The target is a lipoyl-binding domain-containing protein.

Target sequence: MLQVRTDAAPQQNWEVDYRPGGPITVNGEPFAWDIAPLGNGRYHVVHEGRSYTAELVSADYAAKTFVLKLNGQQITLQAKDRFDLLLDKLGMSNAAASKVNELKAPMPGLIVDIRVAAGQTVQKGDPLLVLEAMKMENILKAPGEGTVAAIKVTLRDNVTKGQVLIQFS

Starting minibinder: NDEDEADEAETEEERERRRRLRILVGIALLLYAAKYFGWSPGEFLRFLNEWRRRRRNEDEDEDQ

Folding the sequences together gives this model.
Amino acid sequence: MLQVRTDAAPQQNWEVDYRPGGPITVNGEPFAWDIAPLGNGRYHVVHEGRSYTAELVSADYAAKTFVLKLNGQQITLQAKDRFDLLLDKLGMSNAAASKVNELKAPMPGLIVDIRVAAGQTVQKGDPLLVLEAMKMENILKAPGEGTVAAIKVTLRDNVTKGQVLIQFS
Amino acid sequence: NDEDEADEAETEEERERRRRLRILVGIALLLYAAKYFGWSPGEFLRFLNEWRRRRRNEDEDEDQ
Repeated sequence: MLQVRTDAAPQQNWEVDYRPGGPITVNGEPFAWDIAPLGNGRYHVVHEGRSYTAELVSADYAAKTFVLKLNGQQITLQAKDRFDLLLDKLGMSNAAASKVNELKAPMPGLIVDIRVAAGQTVQKGDPLLVLEAMKMENILKAPGEGTVAAIKVTLRDNVTKGQVLIQFS
Repeated sequence: NDEDEADEAETEEERERRRRLRILVGIALLLYAAKYFGWSPGEFLRFLNEWRRRRRNEDEDEDQ
């Protein structure tokens, strides 16, 4: 079972399941389609007598994030499997995300240097940015391996303790 | 049957949006399943289309 959300309908959850010998189900209802590869990441889809062209723009299987175009309209999907959903039920996904996927300011201060860019891969201990606090420069280092997904601050921003500075993927 | 009433109340735009979202969700499942099998998405699609075509032939009323 796979739970999917889209940026086109962010308040809707889509539960998708499949089994050998049976139809794909979407929110418990059978889903029938005809899909064929066209090459180069493109697919032709027939559903309910209508034709669509789909293109895979990007796929991040670790984050289960997919960017697709359907008839030229780009839509981002986020999926969770049964393991992800169990962690969410226990409240552990937020702790794990906070612990692994974000660099937070350890104290209030001023951003005086940013040493990485979005898309850059880092290892534990790599310098990421410099925070000036109490007239001292603090080099904030990567807490582990990761790829920079987003930098949430700019040079000369004043930040507060616990403010998210960098998100990793 | 009389279910057409509810269908006629729904706009074509709402129906098309629903169809598009269901397609996108199905593609996400396809990509996820292909990763579990270690296949390229093209190989998995070919397998799925072959299996579905065979199922259509079985729908037949002819054999069994």

Every structure and binding outcome here is a computer prediction; none has been measured in the laboratory.

What happens if we change the binder's G to A at position 26 and A to M at position 28, both in its second helix? The starting design has no reliable placement on the target, so their original contacts are unknown.

Prediction: The mutant comes out ahead and becomes the best design so far. A26 rests against target F31 and W33, while M28 reaches target V4, F66, L77 and A79. Added nonpolar surface probably helps seat the helix, and alanine also favors helices more than glycine does.

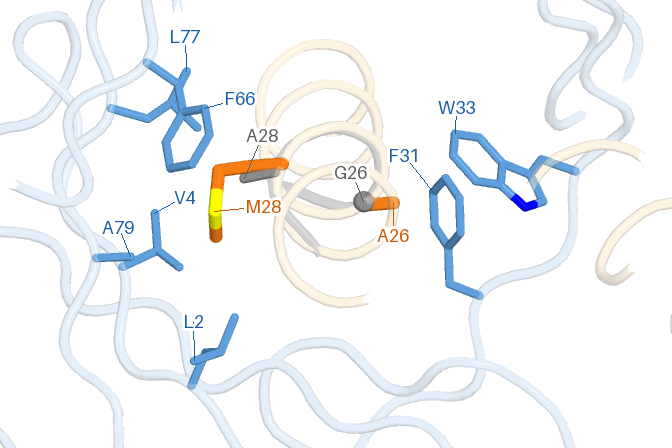
A to M at position 28 and G to A at 26 (old side chains gray, new orange), with target V4, F31, W33 and F66 in blue. Here and below, any dashes link polar atoms that lie close in one sampled model; a bond that most other predictions lack is treated as absent in the text.

What about R to M at position 17, L to A at 29, F to Y at 44 and L to V at 45? Binder L29 touches target L2, V16, Y18 and I24, and binder L45 meets target P37 and Y43; the others lack stable contacts.

Prediction: This is a predicted gain, and all four replacements stay. A29 retains target V16 and I24, V45 meets target I35 and P37, and M17 and Y44 graze the target. Smaller side chains may let the helices settle closer, though no replacement is tested alone.

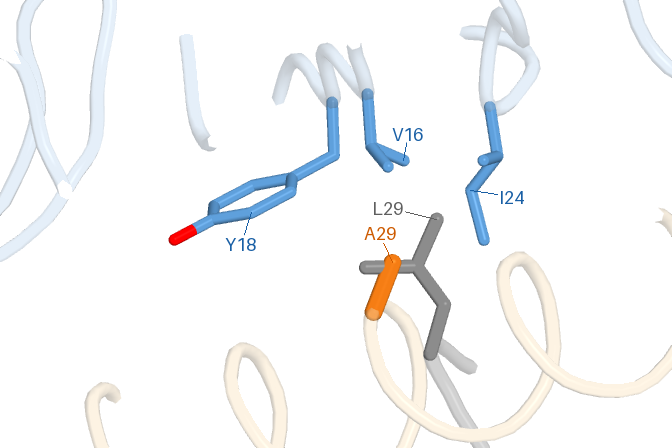
L to A at position 29, old binder overlaid on the new pose, with target V16, Y18 and I24.

Does it matter if we change V to I at position 25 and Y to M at 32? The valine lies against target V4, W14 and V16, the tyrosine against target L2, Y18, K64 and F66.

Prediction: The mutant is about level in silico and is set aside. Both positions keep their partners, and I25 adds target L77, suggesting that these patches accept more than one hydrophobic shape.

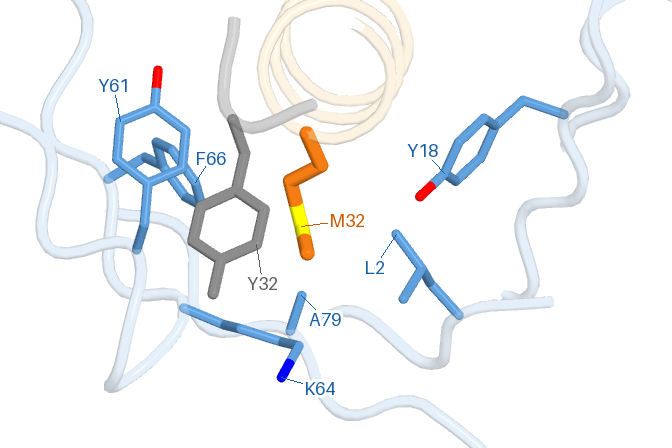
Y to M at position 32, old binder overlaid on the new pose, with target L2, Y18, K64 and F66.

Binder E16 forms a salt bridge with target R50 and a hydrogen bond with target Y52. Binder L31 touches target L56, A33 touches target Y18, and V45 touches target I35 and P37. What follows from E to R at position 16, L to F at 31, A to R at 33 and V to G at 45?

Prediction: Expected binding hardly moves, and nothing is kept. Positions 16 and 45 lose their contacts, while F31 adds target Y43 and F66, and R33 hydrogen-bonds to the target backbone. Gains and losses may cancel.

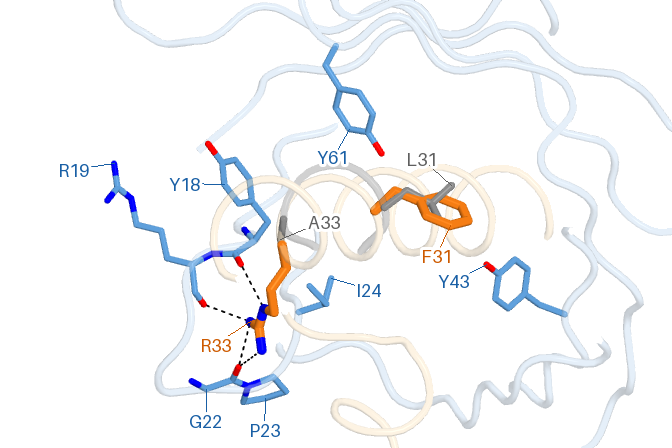
L to F at position 31 and A to R at 33, with target Y18, R19, G22 and Y43.

How does the binder respond to E to L at position 16, L to Q at 21, I to L at 23 and Y to R at 36? Besides the salt bridge at 16, this involves L21's contacts with target T6, W14 and I75, I23's with a patch around target F31 and Y52, and Y36's with target P106.

Prediction: The computed result is roughly a tie, so the best design so far stands. The salt bridge disappears, but Q21 hydrogen-bonds to target T6 and L23 preserves most of the hydrophobic packing, perhaps enough to compensate.

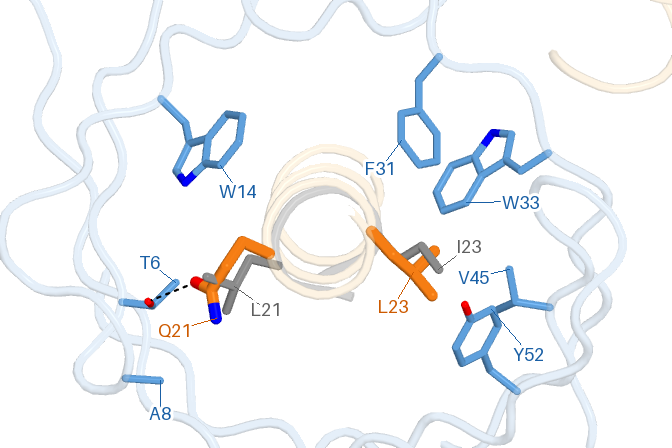
I to L at position 23 and L to Q at 21, with target T6, W14, F31 and Y52.

What if we combine E to Q at position 16, R to V at 20, M to L at 28 and W to D at 51? In that order, the old residues touch target R50 and Y52; L70; the pocket around F66; and G21, G22 and P23.

Prediction: This mutant underperforms in silico and is dropped. V20 still meets target L70, but Q16 cannot form the salt bridge, L28 misses target A79, and D51 leaves the target loop. Any of these losses could contribute.

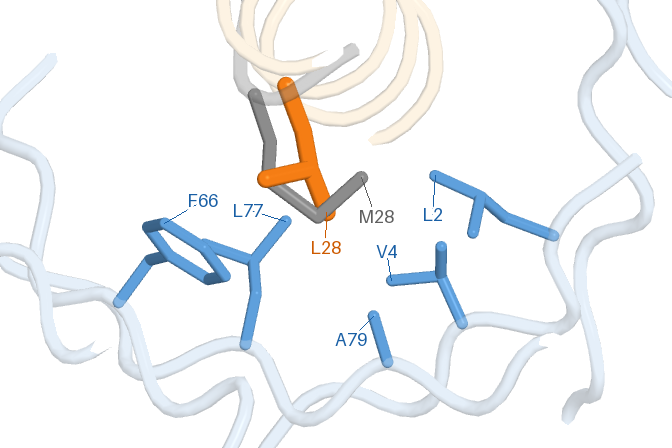
M to L at position 28, with target V4, F66, L77 and A79.

Where do L to V at position 21, L to F at 30 and Y to H at 44 take us? Binder L21 lies on target T6, W14 and I75, L30 on target I24, W33 and I35, and Y44 brushes target R19.

Prediction: They bring a predicted loss and are discarded. H44 hydrogen-bonds to target W33, but V21 retains only target W14, and F30 loses target I24. The lost packing may outweigh the new bond.

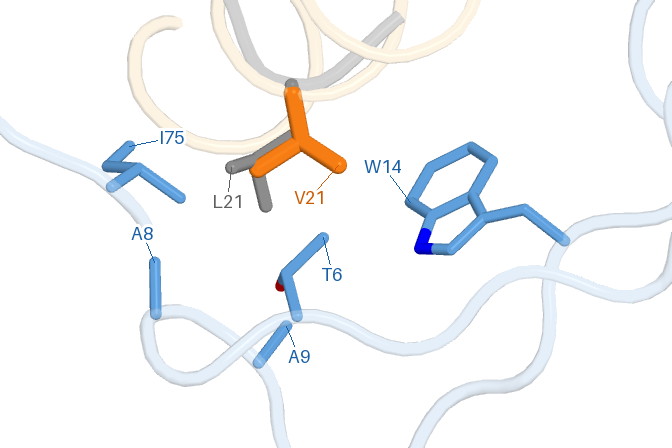
L to V at position 21, with target T6, W14 and I75.

Suppose V to I at position 25 and Y to M at 32 return, alongside R to K at 22 and Y to E at 36? Binder R22 leans on target W14 and F31, and Y36 on target P106.

Prediction: Modelled binding is essentially unchanged, and the mutant is not adopted. K22 keeps the arginine's partners, M32 adds target Y61, and E36 hydrogen-bonds to target Y18, apparently an even exchange overall.

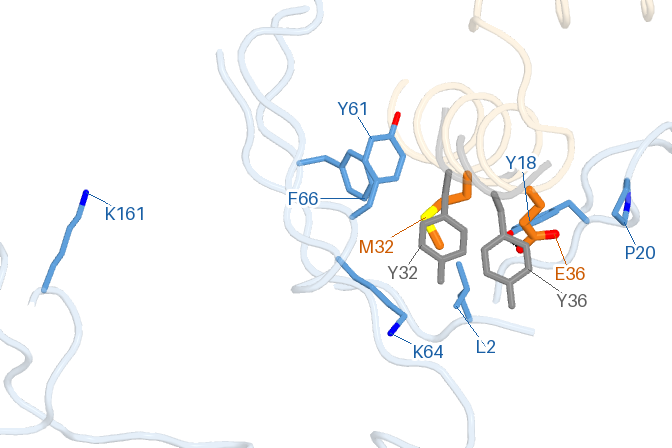
Y to M at position 32 and Y to E at 36, with target Y18, Y61, K64 and F66.

And if binder R22 stays, while V to I at position 25, Y to M at 32 and Y to E at 36 join G to E at 42? That glycine, in the third helix, only skims target P37.

Prediction: The mutant is expected to be a stronger binder and is carried forward. E42 rests on target P37, while E36 both bonds to and lies against target Y18. Comparison with the previous mutant points to gaining E42, retaining R22, or both.

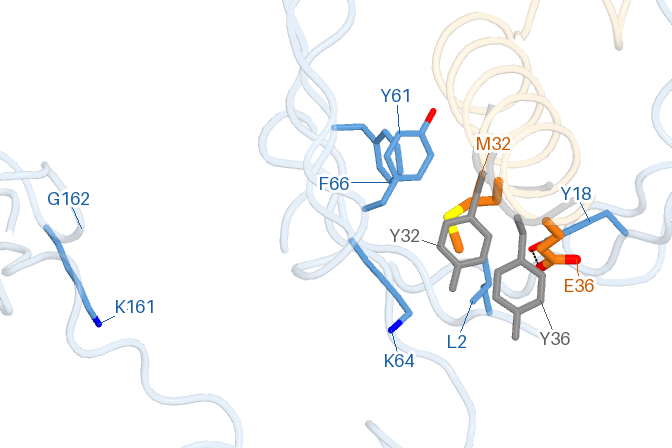
Y to M at position 32 and Y to E at 36, with target L2, Y18, Y61 and F66.

What should we expect from D to P at position 2, D to A at 4 and I to L at 27? The aspartates, in the first helix, have no lasting target contact; the isoleucine touches target W33 and L68.

Prediction: The mutant outperforms in silico and becomes the best design so far. L27 keeps both partners and adds target Y43. Leucine may fit better, although indirect effects from the first helix cannot be excluded.

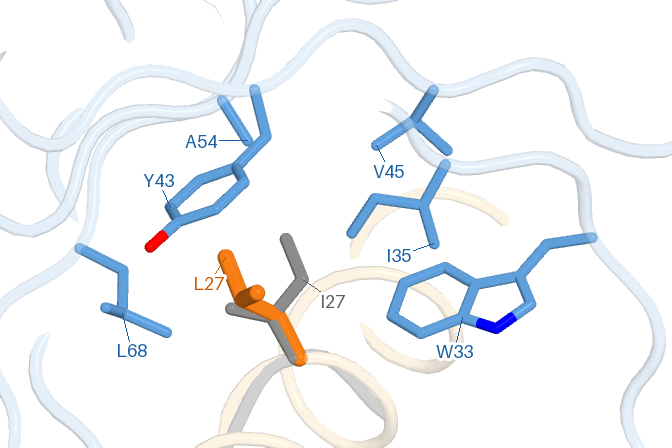
I to L at position 27, with target W33, Y43 and L68.

Binder E12 forms a salt bridge with target R50, and I25 sits among target W14, V16 and L77. How do E to R at position 12 and I to K at 25 fare?

Prediction: The pair comes out behind and is rejected. R12 loses the salt bridge, and K25 lies against target V4, W14 and V16. Burying a charge where valine and isoleucine both fit is probably costly, as may be the charge reversal.

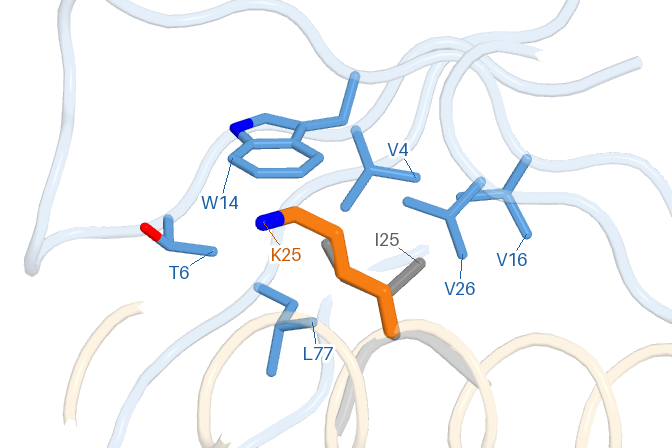
I to K at position 25, with target V4, W14, V16 and L77.

What comes of R to F at position 22, L to Q at 24, M to Y at 28 and K to M at 35? Here R22 touches target W14 and F31 and pairs with target E29. Binder L24 meets target L68, L70 and I75, M28 fills its pocket, and K35 touches target Y61.

Prediction: The predicted loss is large, and nothing carries over. F22 gives up the salt bridge. Q24 hydrogen-bonds to target T6 but abandons both leucines, and Y28 bonds to the backbone of target K64. These bonds apparently cannot repay the lost packing and charge pairing.

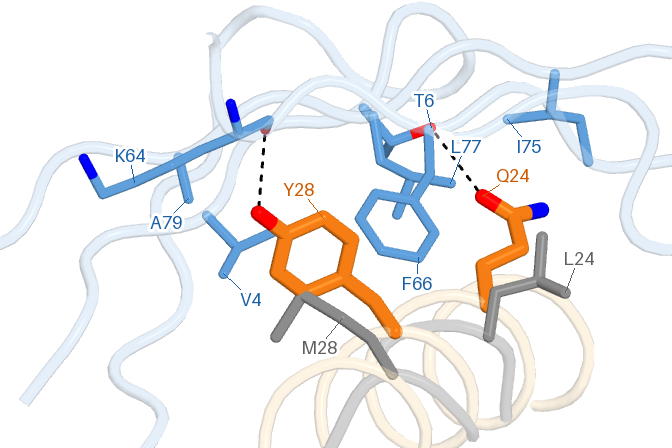
M to Y at position 28 and L to Q at 24, with target T6, K64, F66 and I75.

How about R to Y at position 22 with I to Q at 23? The arginine has the partners just described, and the isoleucine nestles among target F31, W33, H47, Y52 and L70.

Prediction: This mutant is expected to be a far weaker binder and is discarded. Y22 retains aromatic neighbors but loses the salt bridge; Q23 hydrogen-bonds to target H47 but releases target W33 and L70. A polar amide probably suits this hydrophobic patch poorly, though either replacement could be responsible.

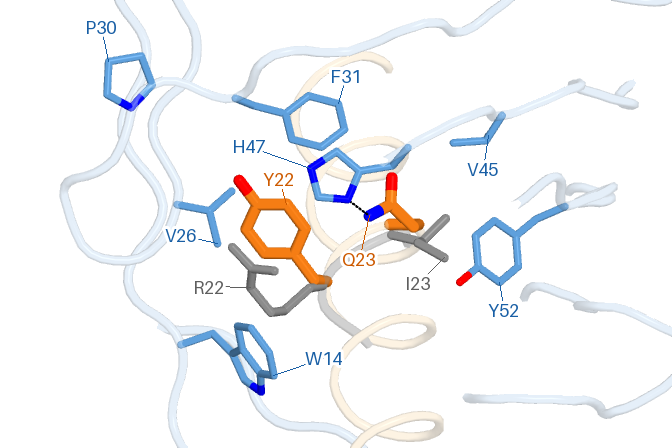
I to Q at position 23 and R to Y at 22, with target W14, F31, H47 and Y52.

What is the effect of A to G at position 9, E to Q at 14, K to R at 35 and F to W at 47? Of these binder residues, only K35 has a steady partner, target Y61.

Prediction: The mutant comes out ahead, and all four replacements are kept. W47 reaches target P20, G21, M107, M134 and M136 and hydrogen-bonds to target N138. R35 adds target P143, and binder F37 gains a backbone hydrogen bond with target K141. Tryptophan's broad ring and NH group plausibly extend the interface, but its contribution is not isolated.

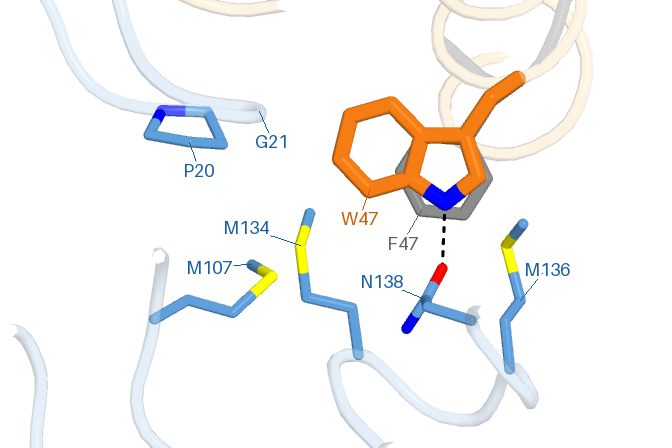
F to W at position 47, old binder overlaid on the new pose, with target P20, M107, M134, M136 and N138.

Would anything change with R to L at position 22, I to V at 23, M to Y at 28 and R to H at 52? Binder R22 lies on target W14 and F31, I23 and M28 occupy their hydrophobic pockets, and R52 grazes target W33.

Prediction: The mutant underperforms in silico and is left behind. L22 loses target W14, V23 loses target F31, W33 and L70, and Y28 again bonds to the target backbone. Thinner packing is a likely cause, and tyrosine may also crowd its pocket.

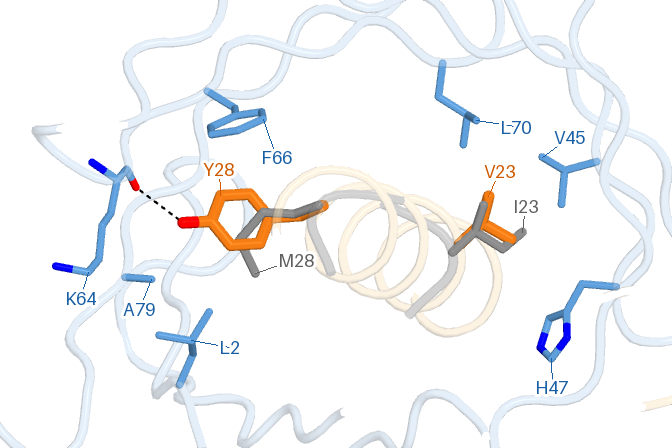
M to Y at position 28 and I to V at 23, with target V45, H47, K64 and F66.

What of R to K at position 52 and N to G at 57? The arginine makes only glancing contact with target W33, and the asparagine has no stable partner.

Prediction: There is little computed difference, so the best design so far remains. K52 brushes target W33 and D34, and G57 stays unengaged, suggesting that both positions are peripheral.

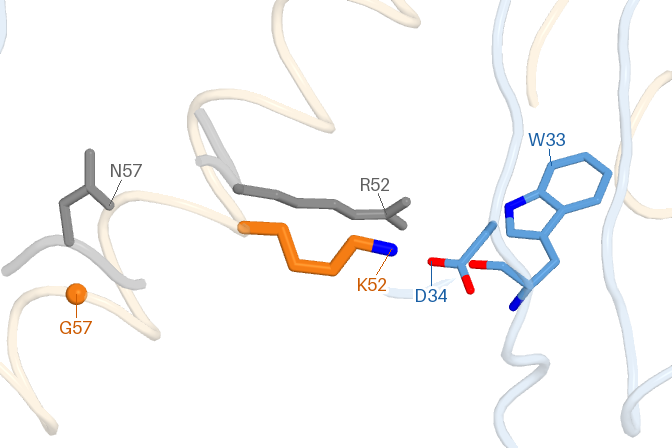
R to K at position 52 and N to G at 57, with target W33 and D34.

What results from I to Q at position 23, R to F at 35, W to F at 51 and R to E at 54? Binder I23 sits in its aromatic-rich pocket, R35 touches target Y61 and P143, W51 touches target G21, M134 and M136, and R54 also meets target M136.

Prediction: A predicted loss rules this mutant out. Q23 loses target W33, F35 loses target P143, and positions 51 and 54 disengage. Buried polarity and reduced packing on the methionines may both count.

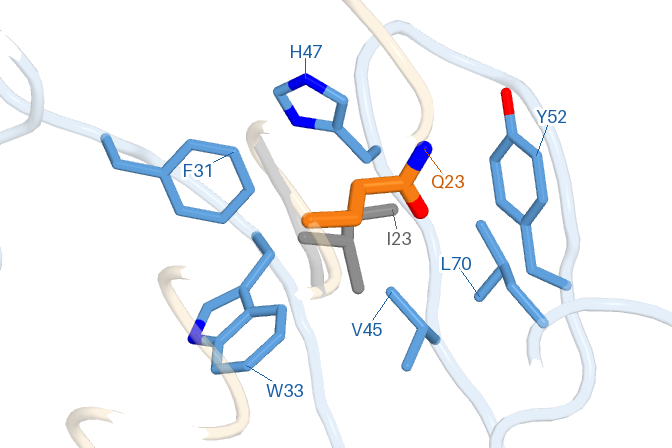
I to Q at position 23, with target F31, W33, H47, Y52 and L70.

The best design overall is the mutant that introduces G9, Q14, R35 and W47. It has a confidently modelled interface and is expected to be a far stronger binder than the start.

Final sequence: NPEAEADEGETEEQREMRRRLRILIALMALLMAAREFGWSPEEYVRWLNEWRRRRRNEDEDEDQ

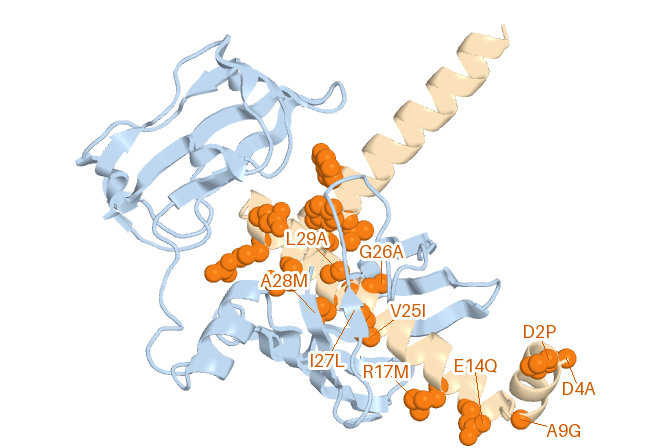
The final complex, with the target pale blue, the binder pale orange and side chains that differ from the start as orange spheres.

What, then, does this target want? The predictions favor a hydrophobic second helix in the binder, with aliphatic side chains at 21, 23, 24, 25, 27 and 30, methionine at 28, and small alanines at 26 and 29. Position 32 accepts tyrosine or methionine. Around this core, the favored design pairs E16 with target R50, lays R22 across target W14 and F31, and bonds E36 to target Y18. Binder E42 and V45 meet target P37, while binder F37, W47 and W51 cover the region around target M107, M134 and M136.

Judging from mutants that each carry several replacements, the predictions argue against polar or charged residues at 23, 24 and 25, tyrosine at 28, hydrophobic substitutes for R22, shortening 21 or 23 to valine, and giving up W51. They favor preserving hydrophobic packing over trading it for a new hydrogen bond.